User: The target is thioredoxin from a Candidatus Melainabacteria bacterium: MYNIFMITKLDEKNFDEYTKSGLKVVEFFAEWCGYCKMQKPILEEMEKVNIGQIDAEKSPSIARKFNINGFPTMIIMKNGSEVDRLVGFHSKYDIMSVVMKYLK

The starting nanobody, numbered sequentially along its chain, is: QVQLVESGGGLVQAGDSLRLSCAASGRTFDAGSMGWFRQAPGKERERVASINLIDGSIDYADSVKGRFTISRDNAKRTLYLQMNTLKPEDTAVYYCAADGEYGGFYWGQGTQVTVSS

Predicted complex (target, then binder):
């Protein structure tokens, strides 16, 4: 039996509600993006981090709002505001290192 | 440094075939994905076909499925797009693309395909 922290799938319907409170990592991805496919299992293994994923091709207006210019891009959201970002493929430790700056 | 150079475009008649080639150079093509995109006048660039360089999975846009085939030759470091049963709506500049580990995309300069009725 294993314990999985489920990633929340985001679109226009739930983006604002998901991101308006707390500390969230939001990954913008594209379906054809090979490095995004490599990033997915890393995100699935992370603990104590709330992670949302959004397809930038299906939600282009949200991707434009955040000025997404590369994939994957992880936006660190705190209480509805972007506080940091990671562009490109990153290890679990890289992501957690950034997230920990904002836990308080 | 990643470079992508397309060739094989031209003027053809509806129903004809063309094969596009993309010569790739640089170290970042050992992983990630490559693909073909196109842009018709006055339209946004759209994905036509893509291939994952690690597992070989392929995806096509609905508008070209069954007519276009993406493939690669690893020895030549070349990506291909075989375009069969061409239609006037396939007229566009075709771009070869690759993603990169650091989030960037690499694009060729494009090759013009014009399909007349």
């Amino acid at each position: 039996m294993y314990n999985i922290f489920m990633i929340t799938k985001l679109d226009e319907k739930n983006f604002d509600e998901y991101t308006k409170s707390g500390l969230k990592v939001v990954e913008f991805f594209a379906e054809w993006c090979g490095y995004c496919k490599m990033q997915k299992p890393i995100l699935e293994e992370m603990e104590k981090v709330n992670i949302g994923q959004i397809d930038a091709e299906k939600s282009p207006s949200i991707a434009r709002k955040f000025n997404i210019n590369g994939f994957p891009t992880m936006i660190i959201m705190k209480n509805g505001s972007e506080v940091d970002r990671l562009v490109g493929f990153h290890s679990k430790y890289d992501i957690m290192s950034v997230v920990m700056k904002y836990l308080k | 440094q990643v470079q992508l150079v397309e060739s094989g475009g031209g003027l053809v008649q509806a129903g004809d075939s063309l094969r596009l080639s993309c010569a790739a150079s640089g170290r970042t093509f050992d992983a990630g994905s490559m693909g073909w995109f196109r842009q018709a006048p006055g339209k946004e660039r759209e994905r036509v076909a893509s291939i994952n360089l690690i597992d070989g999975s392929i995806d096509y846009a609905d508008s070209v499925k069954g007519r276009f085939t993406i493939s690669r030759d690893n020895a030549k470091r070349t990506l291909y797009l075989q375009m069969n049963t061409l239609k006037p709506e396939d007229t566009a500049v075709y771009y070869c693309a690759a993603d990169g580990e650091y989030g960037g995309f690499y694009w060729g300069q494009g090759t013009q395909v014009t399909v007349s009725s």

Expert: Every structure here, and every verdict on whether binding rises, falls or holds, is computed rather than measured.

User: In the binder, CDR1's Ser33 packs on target Trp32 and hydrogen-bonds to the backbone there and at Gly34, while CDR2's Ser57 has no steady contact. Does mutating serine 33 to glycine and serine 57 to glutamine undermine what the nanobody already does well?

Expert: No, it is predicted to keep pace, and the parent sequence stays. Gly33 only grazes the target, but binder Gln57 and Asn52 reach target Lys37, perhaps offsetting the loss.

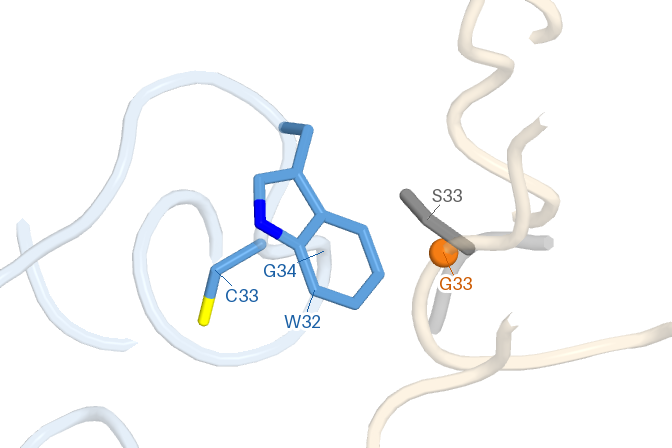
Serine 33 to glycine beside target Trp32 and Gly34, with the old side chain gray, the new orange and target residues blue. Here and below, any dashes link polar atoms that lie close in one sampled model; only those that persist from model to model count as bonds in the text.

User: Binder Glu101, in CDR3, packs on target Tyr35 and shares a backbone hydrogen bond with Phe89. Determine whether predicted binding rises after glutamate 101 to proline.

Expert: No, predicted binding stays flat, so the mutation is set aside. Proline keeps both contacts, suggesting neither needs the negative charge.

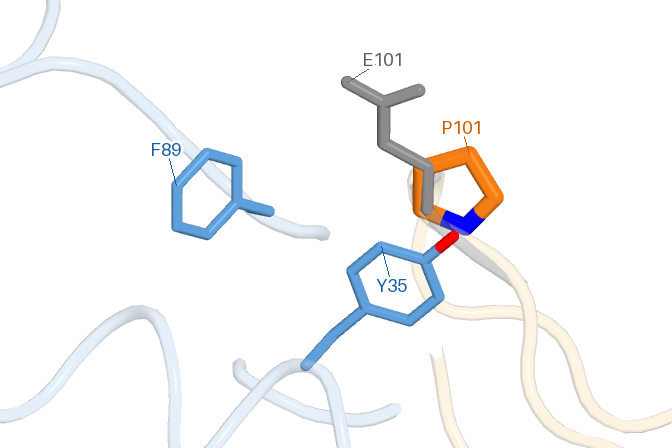
Glutamate 101 to proline near target Tyr35 and Phe89.

User: In CDR3, Gly103 bonds backbone to backbone with target Phe71, and Phe105 packs on target Trp32 and Phe71. Would glycine 103 to valine with phenylalanine 105 to tryptophan be expected to raise or lower binding?

Expert: Lower it sharply, the prediction suggests. No reliable pose emerges. The added bulk may not fit, though either mutation could be responsible.

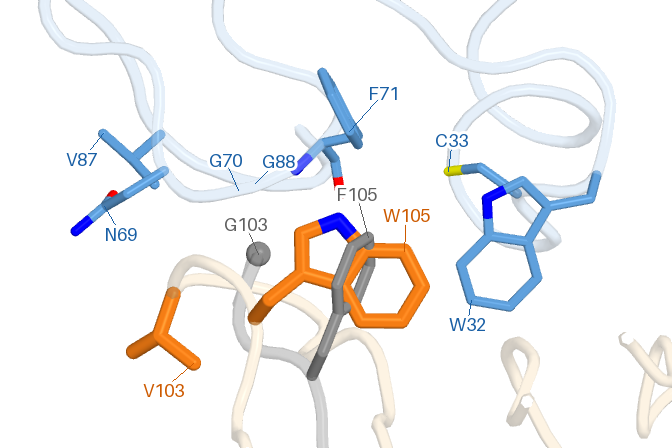
Glycine 103 to valine and phenylalanine 105 to tryptophan near target Trp32, Phe71 and Val87.

User: Binder Gly32 brushes target Gly34 and Tyr35, and binder Tyr102 brushes target Val87 and Gly88. Does glycine 32 to alanine with tyrosine 102 to serine undermine the parent sequence?

Expert: No, it is predicted to build on it, and this candidate becomes the parent sequence. Ala32 packs on Gly34 and Tyr35, while Ser102 remains peripheral. Binder Asp30 gains a backbone hydrogen bond to Tyr35 and Glu101 packs on target Phe89, though binder Ala31 and Ser33 each lose a contact. The new methyl plausibly fills space against the target helix, but neither mutation is tested alone.

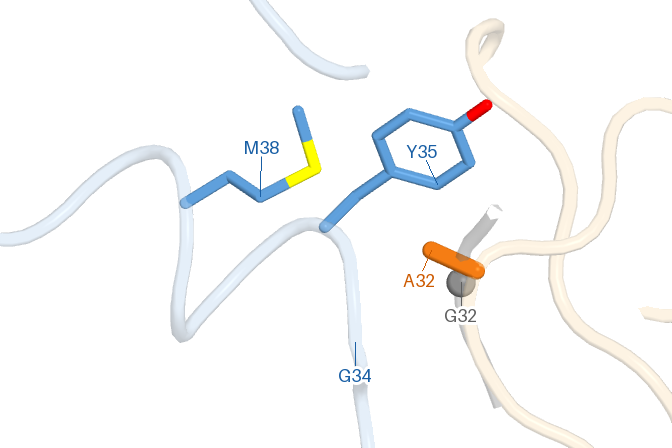
Glycine 32 to alanine beside target Gly34 and Tyr35.

User: Binder Ala32 now rests on that helix, and Phe105 on target Trp32 and Phe71. Determine whether computed binding rises after alanine 32 to proline with phenylalanine 105 to tyrosine.

Expert: No, predicted binding falls steeply. Pro32 also reaches target Met38, but Tyr105 loses Phe71, Asp30 loses its bond, and binder Ser33 and Phe37 leave Trp32. Contacts gained along the helix apparently cannot replace those around the aromatic rings.

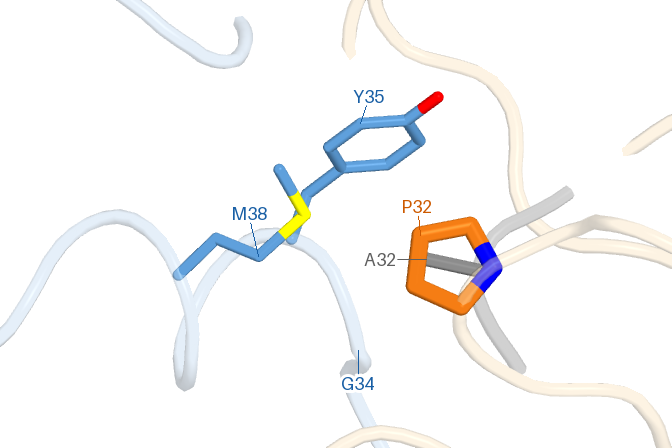
Alanine 32 to proline near target Gly34, Tyr35 and Met38.

User: Binder Gly100 skims target Tyr35 and Phe71, while Glu101 packs on Tyr35 and Phe89 and bonds to Phe89's backbone. What would glycine 100 to serine with glutamate 101 to proline be expected to do to binding?

Expert: Raise it, most likely, and both carry forward. Ser100 only skims Tyr35, and Pro101 keeps the Tyr35 packing and backbone bond. Binder Ser33 regains its bond to target Gly34 but stops packing on Trp32. The pair may stiffen CDR3. Proline alone is neutral in the starting nanobody, so serine or the changed surroundings may matter.

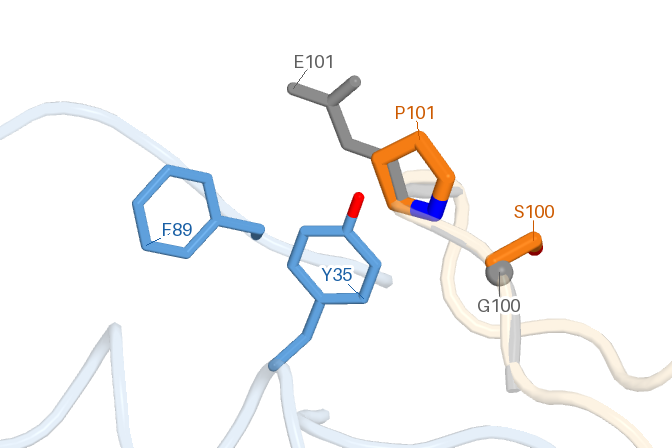
Glycine 100 to serine and glutamate 101 to proline near target Tyr35 and Phe89.

User: Binder Ser57 now hydrogen-bonds to target Lys37, and Gly103 to Phe71's backbone. Does serine 57 to tryptophan with glycine 103 to histidine undermine the parent sequence?

Expert: Yes, severely, by prediction. Both bonds disappear, leaving Trp57 grazing Lys37 and His103 grazing target Val87. A side chain at 103 may push the backbones apart, though Trp57 could contribute.

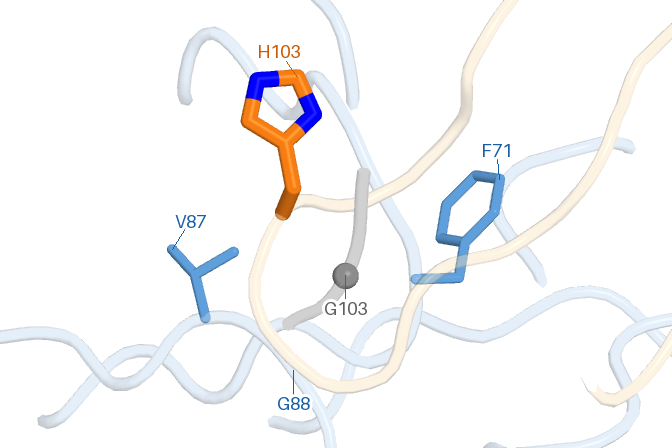
Glycine 103 to histidine near target Phe71 and Val87.

User: Binder Ser33 bonds to the backbone of target Trp32 and Gly34, and Ser100 lightly touches Tyr35. Determine whether modelled binding rises after serine 33 to threonine with serine 100 to glycine.

Expert: No, it is predicted to fall a long way. Thr33 keeps its bonds and packs on Trp32, and Gly100 still skims Tyr35, but binder Asp99 loses its hydrogen bonds to the backbone of Gly34 and Tyr35. Either threonine's extra methyl or a looser loop could displace it.

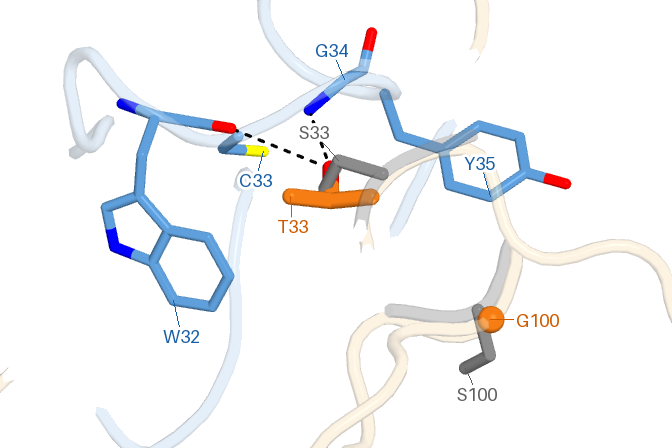
Serine 33 to threonine and serine 100 to glycine near target Trp32, Gly34 and Tyr35.

User: Binder Gly103 holds target Phe71's backbone. Would glycine 103 to arginine alone be expected to raise or lower binding?

Expert: Lower it greatly, by prediction. Arg103 loses that bond and merely brushes target Val87, and binder Ser57 releases Lys37. This single mutation suggests little room for a side chain here.

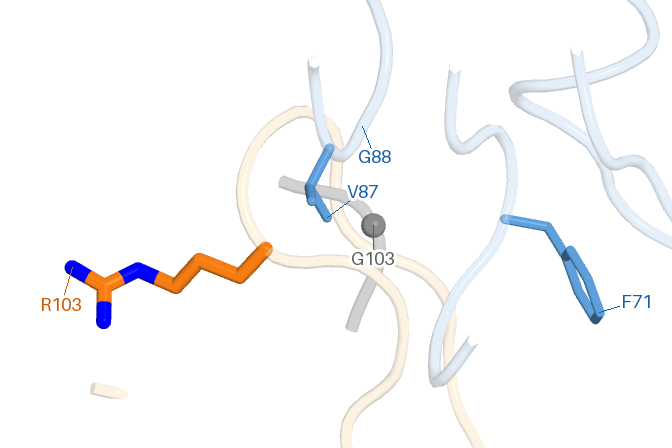
Glycine 103 to arginine near target Phe71 and Val87.

User: Binder Asp99 packs on target Tyr35 and bonds to the backbone there and at Gly34, while Gly103 bonds to Phe71. Does aspartate 99 to leucine with glycine 103 to phenylalanine undermine the parent sequence?

Expert: Yes, the predicted loss is large, with no dependable pose. Leucine's side chain cannot hydrogen-bond and phenylalanine probably crowds position 103, but their effects cannot be separated.

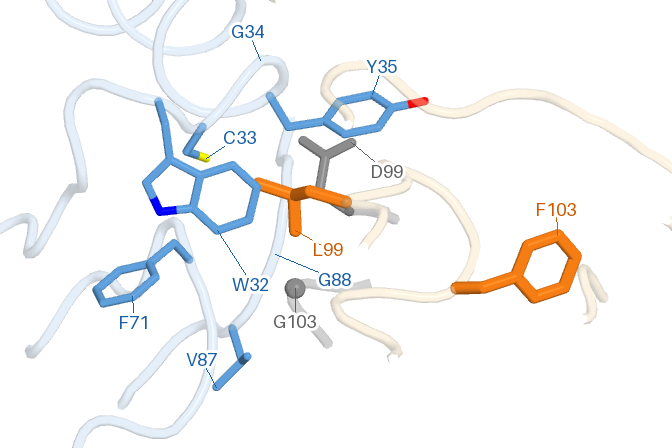
Aspartate 99 to leucine and glycine 103 to phenylalanine, laid onto the parent sequence's pose near target Gly34, Tyr35 and Phe71.

User: Determine whether predicted binding rises after glycine 103 to aspartate, at the same backbone link to target Phe71.

Expert: No, computed binding drops sharply. Asp103 only grazes target Val87, and the bonds to Phe71 and Lys37 vanish. Since both charges fare poorly, the likely need is glycine's small size or backbone freedom.

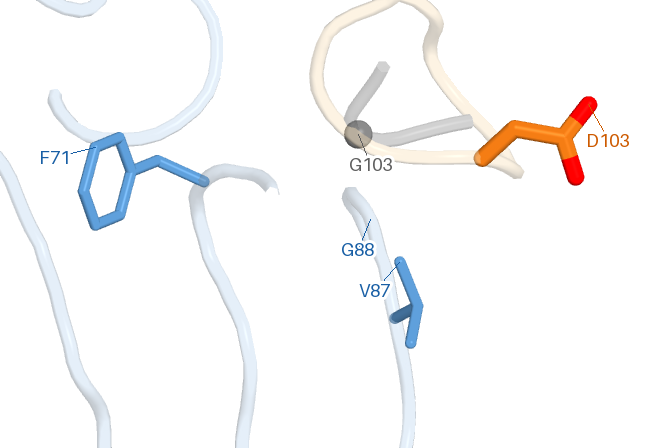
Glycine 103 to aspartate near target Phe71 and Val87.

User: Binder Ser57 hydrogen-bonds to target Lys37. Would serine 57 to proline be expected to raise or lower binding?

Expert: Neither; it is predicted to leave binding about the same, and serine stays. Proline gives up the bond and hardly touches Lys37, so that contact seems dispensable.

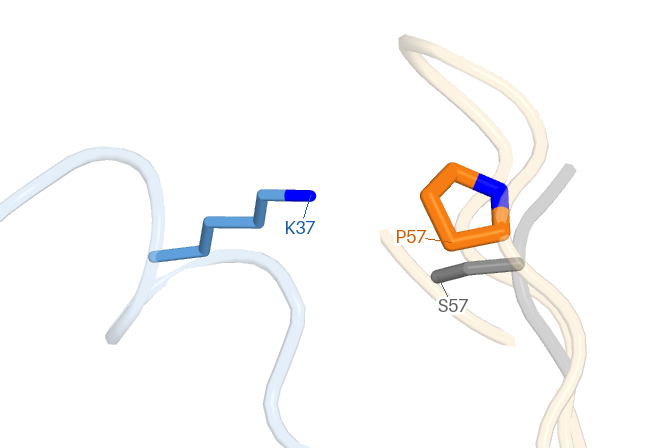
Serine 57 to proline beside target Lys37.

User: Binder Asp99 grips the backbone of target Gly34 and Tyr35, and Ser100 brushes Tyr35. Does aspartate 99 to leucine with serine 100 to leucine undermine the parent sequence?

Expert: Yes, heavily, in a prediction that settles on no trustworthy pose. Aspartate suits the exposed backbone NH groups at a helix's start, and leucine cannot cap them. Leu100 may share the blame.

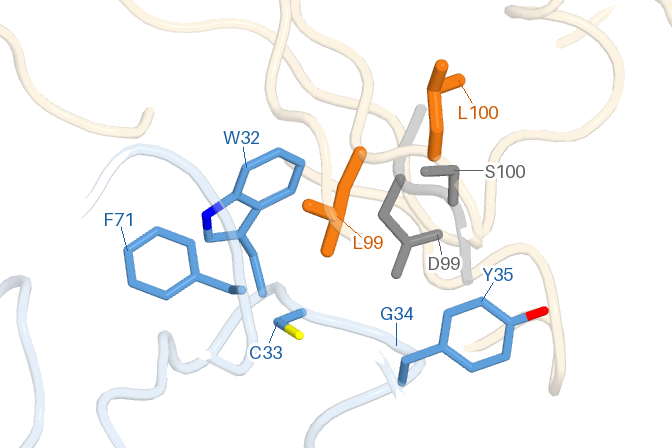
Aspartate 99 to leucine and serine 100 to leucine near target Gly34, Tyr35 and Phe71.

User: Binder Gly104 has no steady target contact. Determine whether computed binding rises after glycine 104 to proline.

Expert: Yes, predicted binding rises, giving a new parent sequence. Pro104 only brushes target Asn69 and Gly70, but binder Phe105 now packs on target Cys33, and binder Ser33 on Trp32. Proline probably steadies the loop and positions its neighbours.

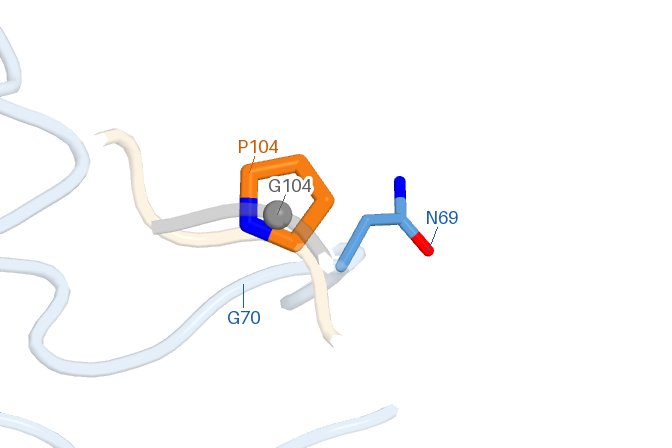
Glycine 104 to proline near target Asn69 and Gly70.

User: Binder Ser102 lightly touches target Val87 and Gly88. Would serine 102 to glycine be expected to raise or lower binding?

Expert: Lower it, most likely. Glycine makes the same faint contacts, so they do not explain the predicted drop. Extra loop flexibility might.

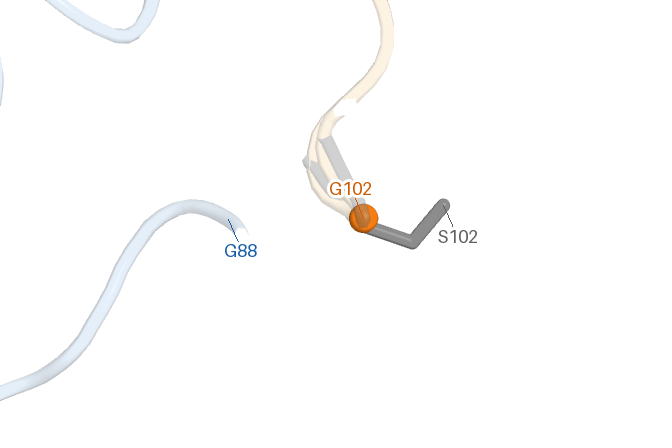
Serine 102 to glycine beside target Gly88.

User: Binder Phe105 packs on target Trp32, Cys33 and Phe71. Does phenylalanine 105 to tyrosine undermine the parent sequence?

Expert: Yes, predicted binding weakens. Tyrosine keeps both aromatic partners and adds a hydrogen bond to Trp32, but loses Cys33. The hydroxyl seems a poor fit for this nonpolar patch.

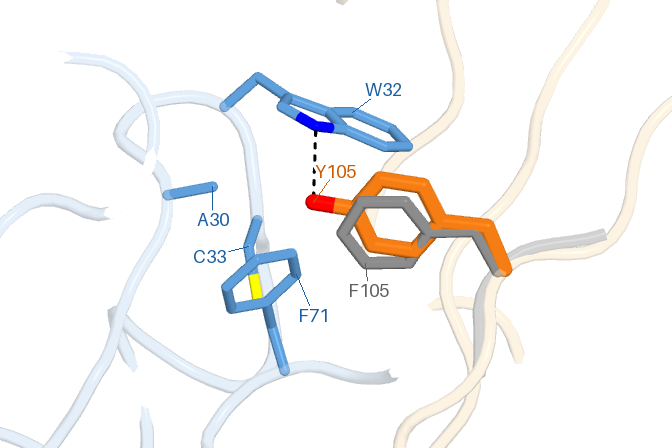
Phenylalanine 105 to tyrosine near target Trp32, Cys33 and Phe71.

User: Binder Pro101 packs on target Tyr35 and bonds to Phe89's backbone. Determine whether modelled binding rises after proline 101 to lysine.

Expert: Yes, it is predicted to rise, and lysine is kept. It preserves both contacts and also packs on Phe89. Its long chain can lie along aromatic rings, and since glutamate can reach both too, the positive charge may also help.

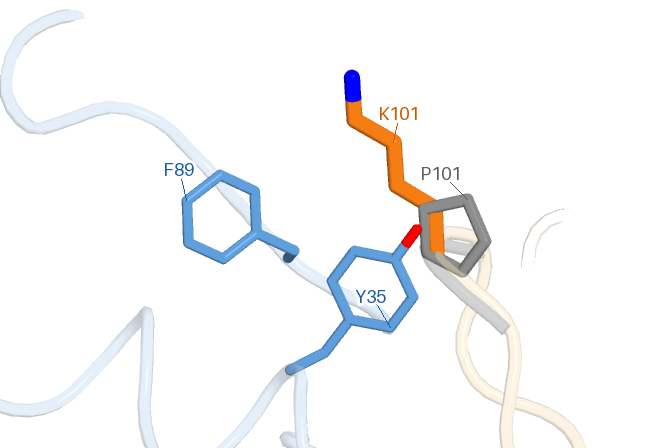
Proline 101 to lysine near target Tyr35 and Phe89.

User: Which candidate is best overall?

Expert: That last one, predicted to bind far better than the start, with a confidently modelled interface. It carries Ala32, Ser100, Lys101, Ser102 and Pro104: QVQLVESGGGLVQAGDSLRLSCAASGRTFDAASMGWFRQAPGKERERVASINLIDGSIDYADSVKGRFTISRDNAKRTLYLQMNTLKPEDTAVYYCAADSKSGPFYWGQGTQVTVSS

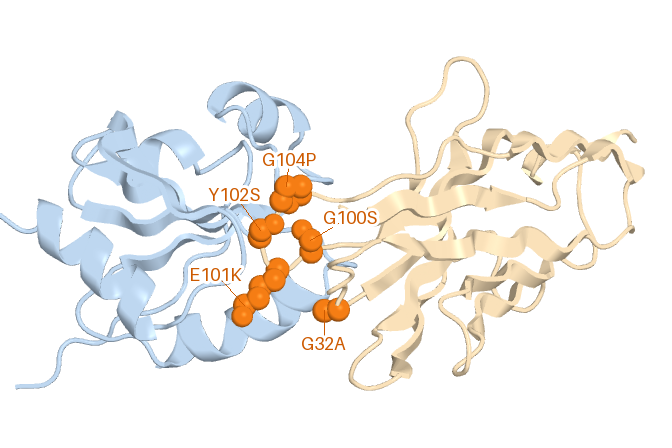
The final complex, with the target pale blue, the binder pale orange and side chains that differ from the start as orange spheres.

User: What does this target want from a binder?

Expert: The predictions favor enclosing target Trp32, here with binder Ser33, Phe37, Arg47, Ala97, Asp99 and Phe105. Phenylalanine suits position 105, where it also meets target Ala30, Cys33 and Phe71. At the target helix beginning with Gly34 and Tyr35, they favor small polar side chains that bond to the backbone, binder Ser33 and Asp99, with compact Ala32 packing alongside.

They also favor two backbone links from CDR3: Gly103 to target Phe71, and position 101 to target Phe89, where lysine does best. Serines at binder 100 and 102 and proline at 104 appear to help through loop shape, while position 57 seems to matter little.

The predictions argue against any side chain at 103, tyrosine at 105, glycine at 102 and, less certainly because it is never changed alone, replacing Asp99 with a nonpolar residue.